Researcher: One arginine stands out on this target: it lies on a strand, and two acidic side chains of the starting binder reach for it. The target is a MarR-family transcriptional regulator from Pseudomonadota, and the binder is a nanobody.
Target: MLPGSLQETTMLKSCASPYSHANCPSRFLLEQIADKWSVLVLGALCEKPLRFNEIKRSLEGITQKALTQCLRKLERNGIVERRVLAFSPIAVEYHITPLGHTLKEPFQALYRWTVEYLPQVAQAREVFDQRQEEQARTMSDASA
Starting nanobody, the first template: EVQLVESGGGLVQAGGSLRLSCVASGIFDDDQLLAWYRQPPGNERDWVATIEGSKTKYADSVKGRFTVSRDNAKNTLYLQMNSLEPEDTATYYCWDVEKEIWGQGTLVTVSS

Here is the predicted structure of the unmutated complex.
């Protein structure tokens, strides 16, 4: 499936590789949205707008600080919109924007990859950890 | 998590002034929507003032006498109260609109 939901930006023509330089606009954008909470926050907002605490309750393990920072970053990048509601007391709701909706397919593709390849990653992690334990024992024996 | 702590309340004579502070344990954002409310004895909480960035709004009963401001470097919200009247007697609360968090309140008593 082509990533047709990603709009070609003017800056893509100015970079030979979107990820090779810290100053490339595409790398900057990737750094802004490619974290664990951005994907999950957008998932929570896909069905309907939510208040801060509704988002927080739907995302096990997120702290208030992390959610605040994530929402501010998504809002700054035009992916999420914060709306003030005239309730008593005054309240705020978060809405995914039309631009934000274009991220649904890329994030779903990434999620599918994690589900499909989790066993291979788990095996690689186990092999790595076993090597680290052997190296630690070898260094301890050498110091004796 | 974020907590809000008000201070600066006390007893003051009519016509006097007080400055209330609300300190957040978390980070204030420039665009964060914050408010002051007050609860007169035996009554419901009433809206006093709202600040979002540099934009401020006030209840008619306090307009011209109260000024809300913020110092983001100190994570502090302020309410400057001038020309106080006995009707301003209340427990004052800060409200983080986005996180829906109240402070514990600070009592202001204006004697005639």
């Amino acid at each position: 499936m082509l990533p047709g939901s990603l709009q070609e930006t003017t800056m893509l023509k100015s970079c030979a590789s979107p990820y090779s330089h810290a100053n490339c606009p595409s790398r900057f954008l990737l750094e802004q949205i490619a974290d664990k909470w951005s994907v999950l926050v957008l998932g929570a907002l896909c069905e309907k707008p939510l208040r801060f605490n509704e988002i927080k309750r739907s995302l096990e393990g997120i702290t208030q600080k992390a959610l605040t920072q994530c929402l501010r970053k998504l809002e700054r990048n035009g992916i999420v919109e914060r709306r003030v509601l005239a309730f008593s007391p005054i309240a705020v709701e978060y809405h995914i924007t039309p631009l934000g909706h274009t991220l649904k397919e890329p994030f779903q593709a990434l999620y599918r990859w994690t589900v499909e390849y989790l066993p291979q990653v788990a095996q690689a992690r186990e092999v790595f950890d076993q090597r680290q334990e052997e190296q630690a024992r070898t260094m301890s024996d050498a110091s004796a | 998590e974020v907590q809000l702590v008000e201070s600066g309340g006390g007893l003051v004579q009519a016509g006097g002034s007080l400055r209330l502070s609300c300190v957040a344990s978390g980070i204030f954002d420039d665009d964060q929507l914050l408010a002051w409310y007050r609860q007169p004895p035996g009554n419901e909480r009433d809206w006093v003032a709202t600040i979002e960035g540099s934009k401020t709004k006030y209840a008619d009963s306090v307009k011209g006498r109260f000024t809300v401001s913020r110092d983001n470097a100190k994570n502090t919200l302020y309410l400057q109260m001038n020309s106080l009247e006995p009707e301003d007697t209340a427990t004052y609360y800060c409200w983080d609109v986005e996180k829906e968090i109240w402070g514990q309140g600070t009592l202001v008593t204006v004697s005639s």
Which arginine is it, and what surrounds it?

Modeller: It is target Arg82. Binder Glu52 (CDR2) and Glu98 (CDR3) both form salt bridges with it. Close by, target Arg72 pairs with binder Asp29 and Asp31 in CDR1, and target Arg51 pairs with Glu100 in CDR3. The rest is less polar: Trp95, Val97 and Trp102 of the binder lie along the target's Pro89–Ala91 stretch. Every structure and binding effect discussed here is computed; none is measured.

Researcher: The first candidate alters two neighbours in CDR3: p.Val97Glu + p.Glu98Asp. What happens?

Modeller: Predicted binding is far weaker, so the template stays. There, Val97 rests on target Ile90 and Ala91, while Glu98 pairs with Arg82, touches Val92 and hydrogen-bonds with Tyr94. The candidate has no reliable predicted pose, so its own contacts can't be read. A charge at 97 probably suits that nonpolar patch poorly, but the pair doesn't show which change matters.

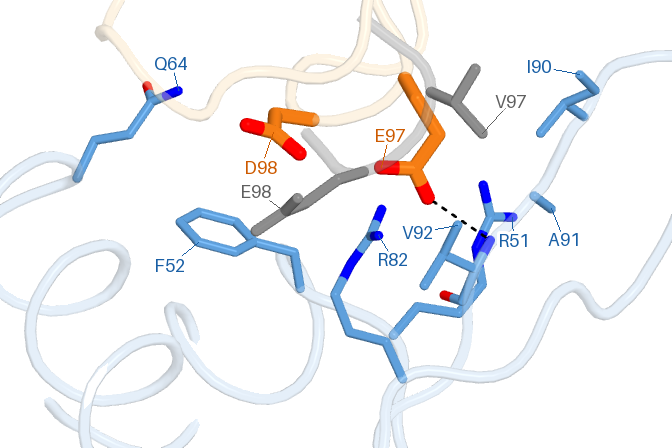
p.Val97Glu + p.Glu98Asp near target Arg82, Ile90, Ala91 and Val92, with old side chains gray, new ones orange and target residues blue. Here and below, any dashes link polar atoms that lie close in one sampled model; the description keeps to bonds found in a majority of the models.

Researcher: Next is a single change near the end of CDR3, p.Glu100Ile. How does it do?

Modeller: It is predicted to diminish binding greatly, and the template is kept. Glu100 forms a salt bridge with target Arg51. Isoleucine has no charge to offer that arginine, which likely explains the loss. The model doesn't settle on a placement for this candidate either.

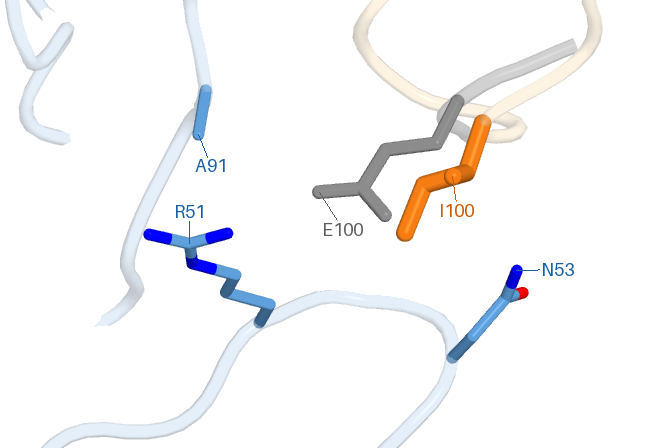
p.Glu100Ile beside target Arg51, Asn53 and Ala91.

Researcher: Back to position 98 in CDR3, now alone: p.Glu98Phe?

Modeller: Predicted affinity increases, and Phe98 enters the template. The side chain gives up its salt bridge with target Arg82 and its hydrogen bond with Tyr94. It keeps Val92 and gains Phe52. An aromatic ring beside Phe52 may repay the lost polar contacts, especially as binder Glu52 still pairs with Arg82.

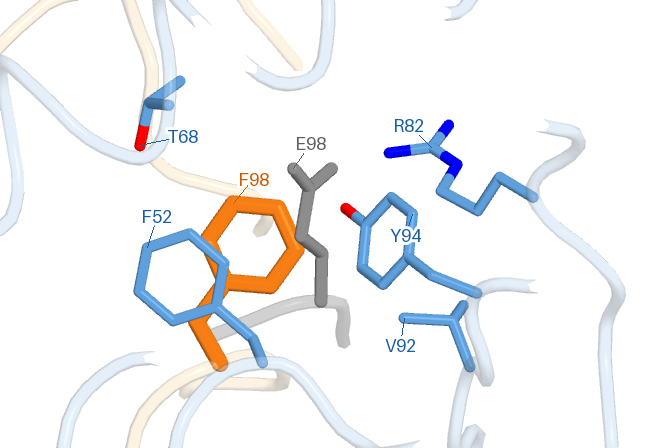
p.Glu98Phe among target Phe52, Arg82, Val92 and Tyr94.

Researcher: With Phe98 in place, the neighbouring CDR3 valine is changed: p.Val97Gln. What is the effect?

Modeller: Strongly deleterious, by prediction; the template doesn't move. Val97 now lies against target Ile90 and Val92. Glutamine is polar, and burying it against those nonpolar side chains is probably costly. No dependable pose emerges to show where it goes.

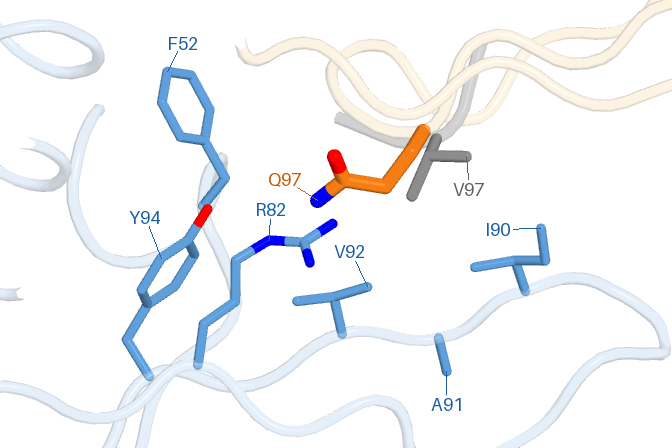
p.Val97Gln near target Ile90, Ala91 and Val92.

Researcher: The next candidate joins CDR1 and CDR2: p.Leu33Ala + p.Glu52Asp. Does it help?

Modeller: No, predicted binding is much weaker and the template remains. Leu33 only grazes target Arg82 and Val92, whereas Glu52 has salt bridges with both Arg72 and Arg82. Aspartate keeps the charge but is shorter, so it may not reach both arginines. That remains a guess, since the pose is unreliable and alanine changes too.

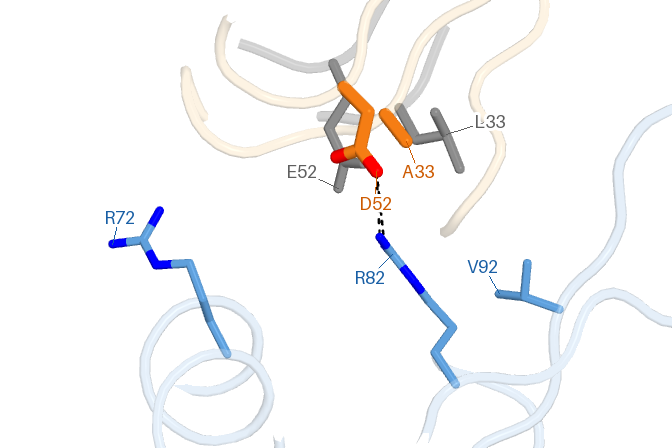
p.Leu33Ala + p.Glu52Asp near target Arg72, Arg82 and Val92.

Researcher: What about p.Asp31Gln + p.Lys99Phe, one change in CDR1 and one in CDR3?

Modeller: The pair is predicted to boost binding, so both changes join the template. Asp31 loses its salt bridge with target Arg72, though Gln31 still touches it. Asp29 now pairs with that arginine, and Gln32 hydrogen-bonds with it. At 99, a lysine hydrogen-bonded to Gln64 becomes a phenylalanine touching Phe52 and Gln64, with a backbone hydrogen bond to Asn53. The added aromatic contact plausibly helps, but the two changes aren't separated.

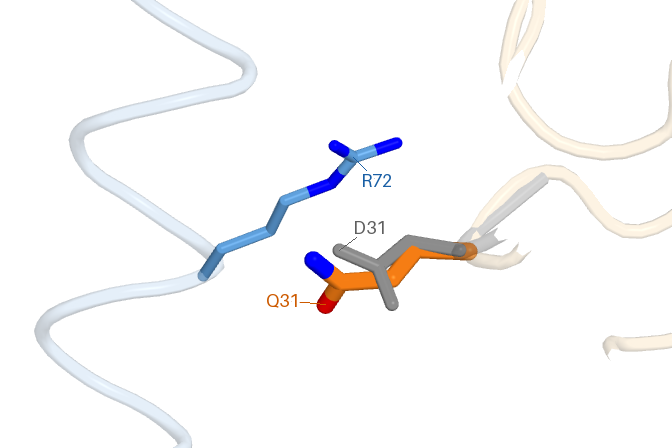
p.Asp31Gln at target Arg72, with the old binder laid onto the new pose.

Researcher: Now p.Gln32Val + p.Phe99Thr, again spanning CDR1 and CDR3. Better or worse?

Modeller: Far worse in predicted affinity; the template holds. Val32 merely skims target Arg72, because its side chain can't replace glutamine's hydrogen bond. Thr99 keeps every listed contact of Phe99, with Phe52, Gln64 and Asn53. The contacts therefore point to position 32, but they don't rule out a cost from the smaller, non-aromatic threonine.

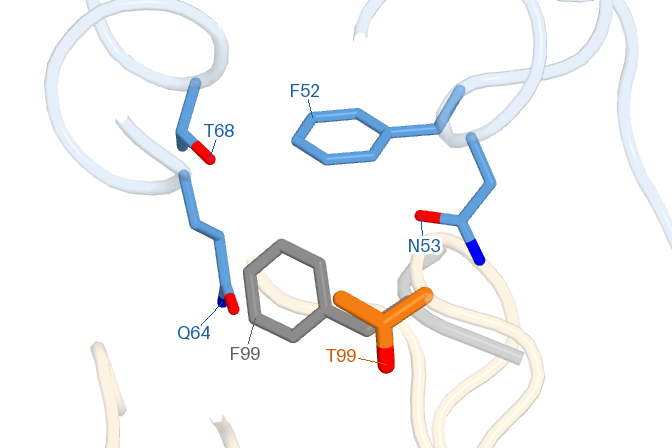
p.Phe99Thr beside target Phe52, Asn53, Gln64 and Thr68.

Researcher: Two CDR3 positions change together in p.Val97Leu + p.Phe99Met. What is predicted?

Modeller: Binding is predicted to be weaker, a plain loss, and the template is unchanged. Leu97 keeps target Ile90 but drops Ala91 and Val92. Met99 still touches Phe52 and Gln64, adds Lys56, and loses the backbone hydrogen bond to Asn53. Away from the changes, Asp29 and Gln32 both lose Arg72. Giving up that charge pairing is a likely part of the cost.

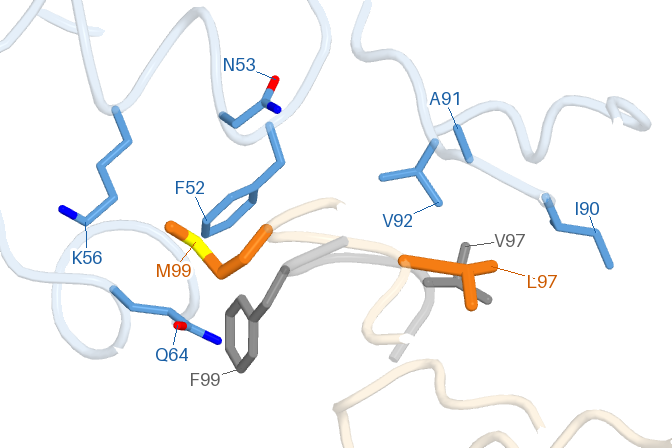
p.Val97Leu + p.Phe99Met around target Phe52, Asn53, Lys56, Ile90 and Ala91.

Researcher: The next candidate puts two basic residues into CDR3: p.Phe98Arg + p.Glu100Lys. How does it fare?

Modeller: It is predicted to be highly deleterious, leaving the template as it was. Phe98 sits on target Arg82 and Val92, and Glu100 pairs with Arg51. Both new side chains are positive in a region rich in arginine, so repulsion is the likely problem. The predicted pose is too uncertain to show more.

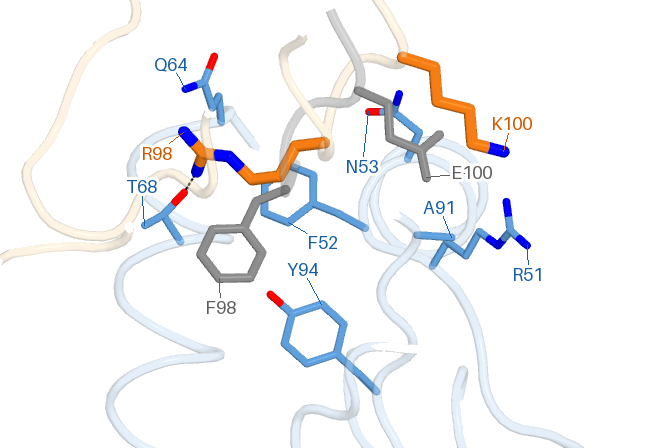
p.Phe98Arg + p.Glu100Lys near target Arg51, Phe52, Gln64 and Tyr94.

Researcher: In CDR1, p.Gln31Met + p.Leu33Ile?

Modeller: Predicted to be neutral, so the template isn't replaced. Met31 still touches target Arg72 and adds a backbone hydrogen bond to Arg82. Ile33, like Leu33, makes only light contact, now with Val84 as well as Val92. The nonpolar side chain at 33 is nearly the same size, which fits the small effect.

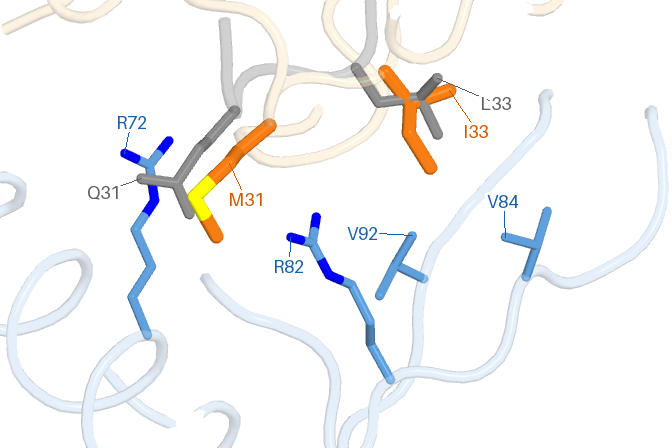
p.Gln31Met + p.Leu33Ile near target Arg72, Arg82, Val84 and Val92.

Researcher: Position 100 in CDR3 returns with its charge kept: p.Glu100Asp. Is that enough?

Modeller: Apparently not: predicted affinity decreases sharply, and the template stays. Glutamate's salt bridge with target Arg51 is the contact at stake. Aspartate carries the same charge on a shorter side chain, so reach seems to matter as well. Its placement isn't predicted with confidence.

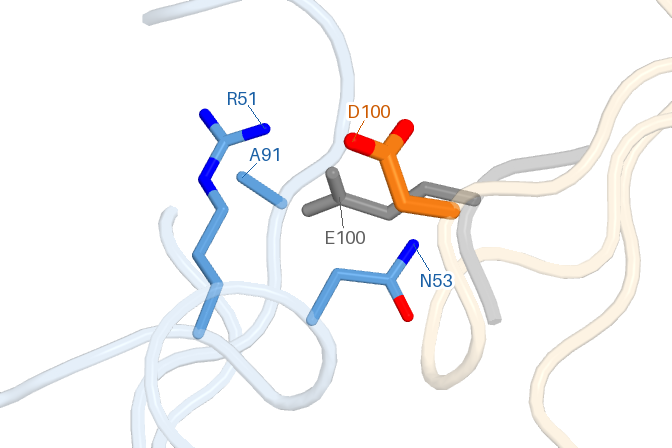
p.Glu100Asp beside target Arg51, Asn53 and Ala91.

Researcher: Then comes p.Ile27Tyr + p.Val97Met, in CDR1 and CDR3. What does it do?

Modeller: Predicted binding is much weaker, and neither change is kept. Ile27 rests on target Lys65 and Thr68; Val97 covers Ile90, Ala91 and Val92. Both replacements are larger, so crowding is possible, but without a trustworthy pose the contacts can't settle it.

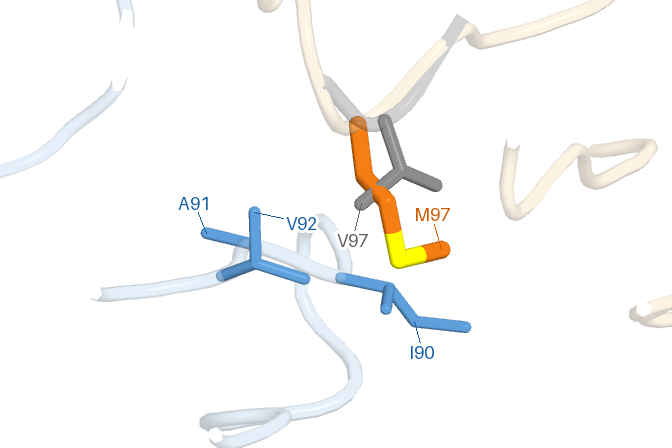
p.Val97Met at target Ile90, Ala91 and Val92.

Researcher: And p.Ile27Val + p.Glu100Leu, also in CDR1 and CDR3?

Modeller: This candidate is predicted to diminish binding severely; the template survives. Valine is a mild substitute for isoleucine near target Lys65 and Thr68. Leucine, however, can't form Glu100's salt bridge with Arg51, which is the likelier cause. The model again gives no firm pose.

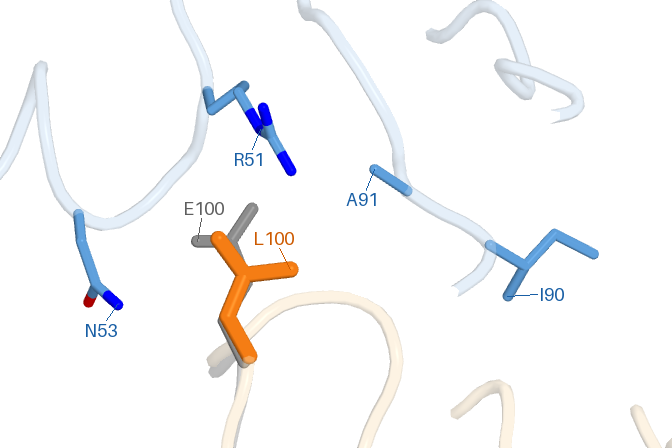
p.Glu100Leu near target Arg51, Asn53 and Ile90, with the variant laid onto the earlier design's pose.

Researcher: Next, p.Glu52Trp + p.Phe99Tyr, joining CDR2 and CDR3. What changes?

Modeller: Predicted affinity falls steeply, so the template is retained. Trp52 lies against target Val84 and no longer pairs with Arg82. Tyr99 keeps Phe99's contacts with Phe52, Gln64 and Asn53, and adds a hydrogen bond with Thr68. The lost charge at 52 is the more plausible culprit, though the changes aren't tested apart.

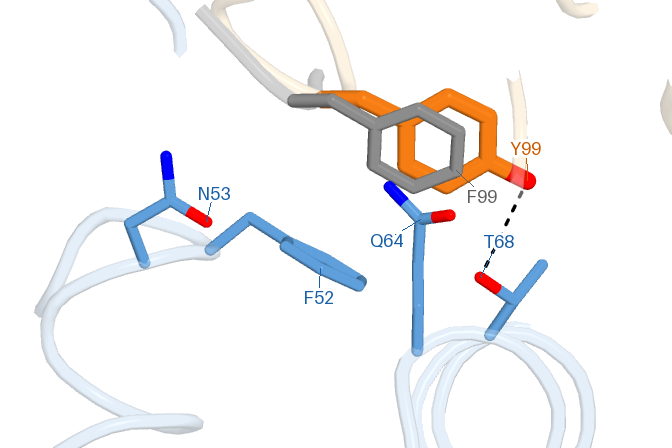
p.Phe99Tyr among target Phe52, Asn53, Gln64 and Thr68.

Researcher: Now p.Ser54Gly + p.Phe98Gln, in CDR2 and CDR3. Where does that land?

Modeller: It is predicted to be beneficial, and the template takes both changes. Neither Ser54 nor Gly54 has a steady target contact. Gln98 leaves Arg82 and Val92 but touches Phe52 and hydrogen-bonds with Thr68 and Tyr94. An uncharged polar side chain seems to suit this mixed spot, though glycine's share is unknown.

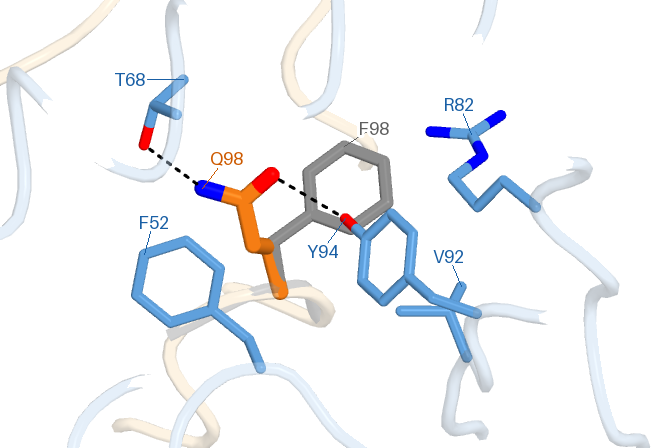
p.Phe98Gln near target Phe52, Thr68, Arg82 and Tyr94.

Researcher: With Gly54 and Gln98 carried forward, what does p.Trp95Tyr + p.Phe99Trp do in CDR3?

Modeller: Predicted binding is weaker, and the template stands. Tyr95 still touches target Pro89 but loses the side-chain hydrogen bond to the backbone of Ile90. Trp99 keeps Phe99's contacts and adds Thr68, including a hydrogen bond. The loss at 95 may outweigh that gain, but the pair can't prove it.

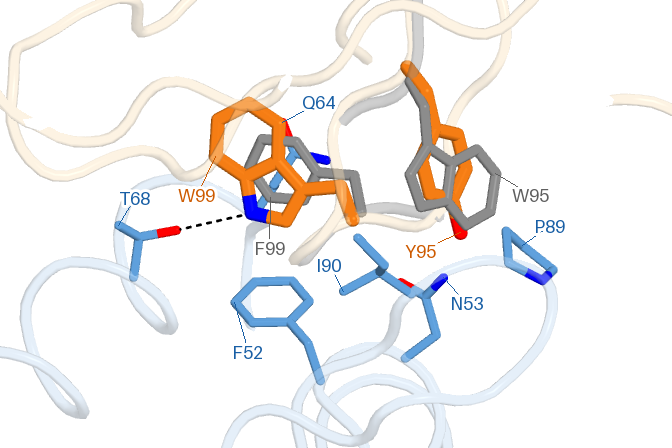
p.Trp95Tyr + p.Phe99Trp near target Phe52, Thr68, Pro89 and Ile90.

Researcher: That completes the candidates. Which design is best overall?

Modeller: The current template, created by p.Ser54Gly + p.Phe98Gln. Its predicted binding is far stronger than the starting design's, and its modelled interface is confident. It differs from the start by p.Asp31Gln + p.Ser54Gly + p.Glu98Gln + p.Lys99Phe.
Final nanobody: EVQLVESGGGLVQAGGSLRLSCVASGIFDDQQLLAWYRQPPGNERDWVATIEGGKTKYADSVKGRFTVSRDNAKNTLYLQMNSLEPEDTATYYCWDVQFEIWGQGTLVTVSS

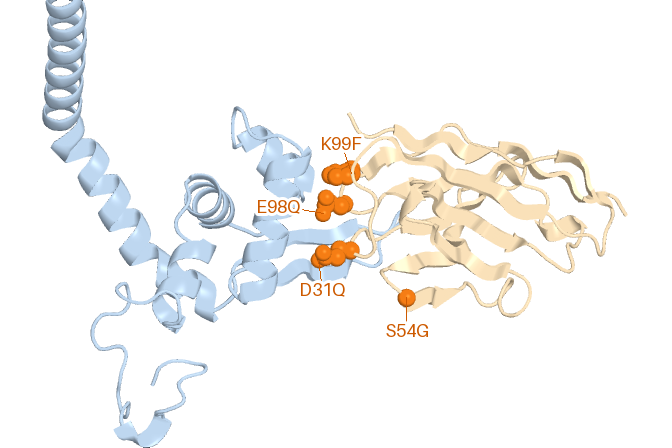
The whole final complex, target pale blue and binder pale orange, with the side chains that differ from the start as orange spheres.

Researcher: What, then, does this target want from a binder?

Modeller: The predictions favor well-placed acids for its arginines. Glu100 facing target Arg51 is the clearest case: isoleucine and aspartate each fail alone, so both charge and length appear to count. Glu52 facing Arg82 looks similar, but its replacements were only tried in pairs. For Arg72, Asp29 and Gln32 seem sufficient, since position 31 accepts glutamine.

Along Ile90–Val92, keep a compact nonpolar residue at 97. Glutamine alone is badly predicted there, and glutamate, leucine and methionine do poorly in pairs. Trp95 on Pro89 is worth keeping, with the same caution about pairs.

Near Phe52, position 98 favors phenylalanine over glutamate, and then glutamine over phenylalanine, the latter only alongside Gly54. Avoid adding positive charge around Arg51 and Arg82. At 99, phenylalanine is the best supported choice, although each alternative to it arrived with another change. None of this shows that any design really binds.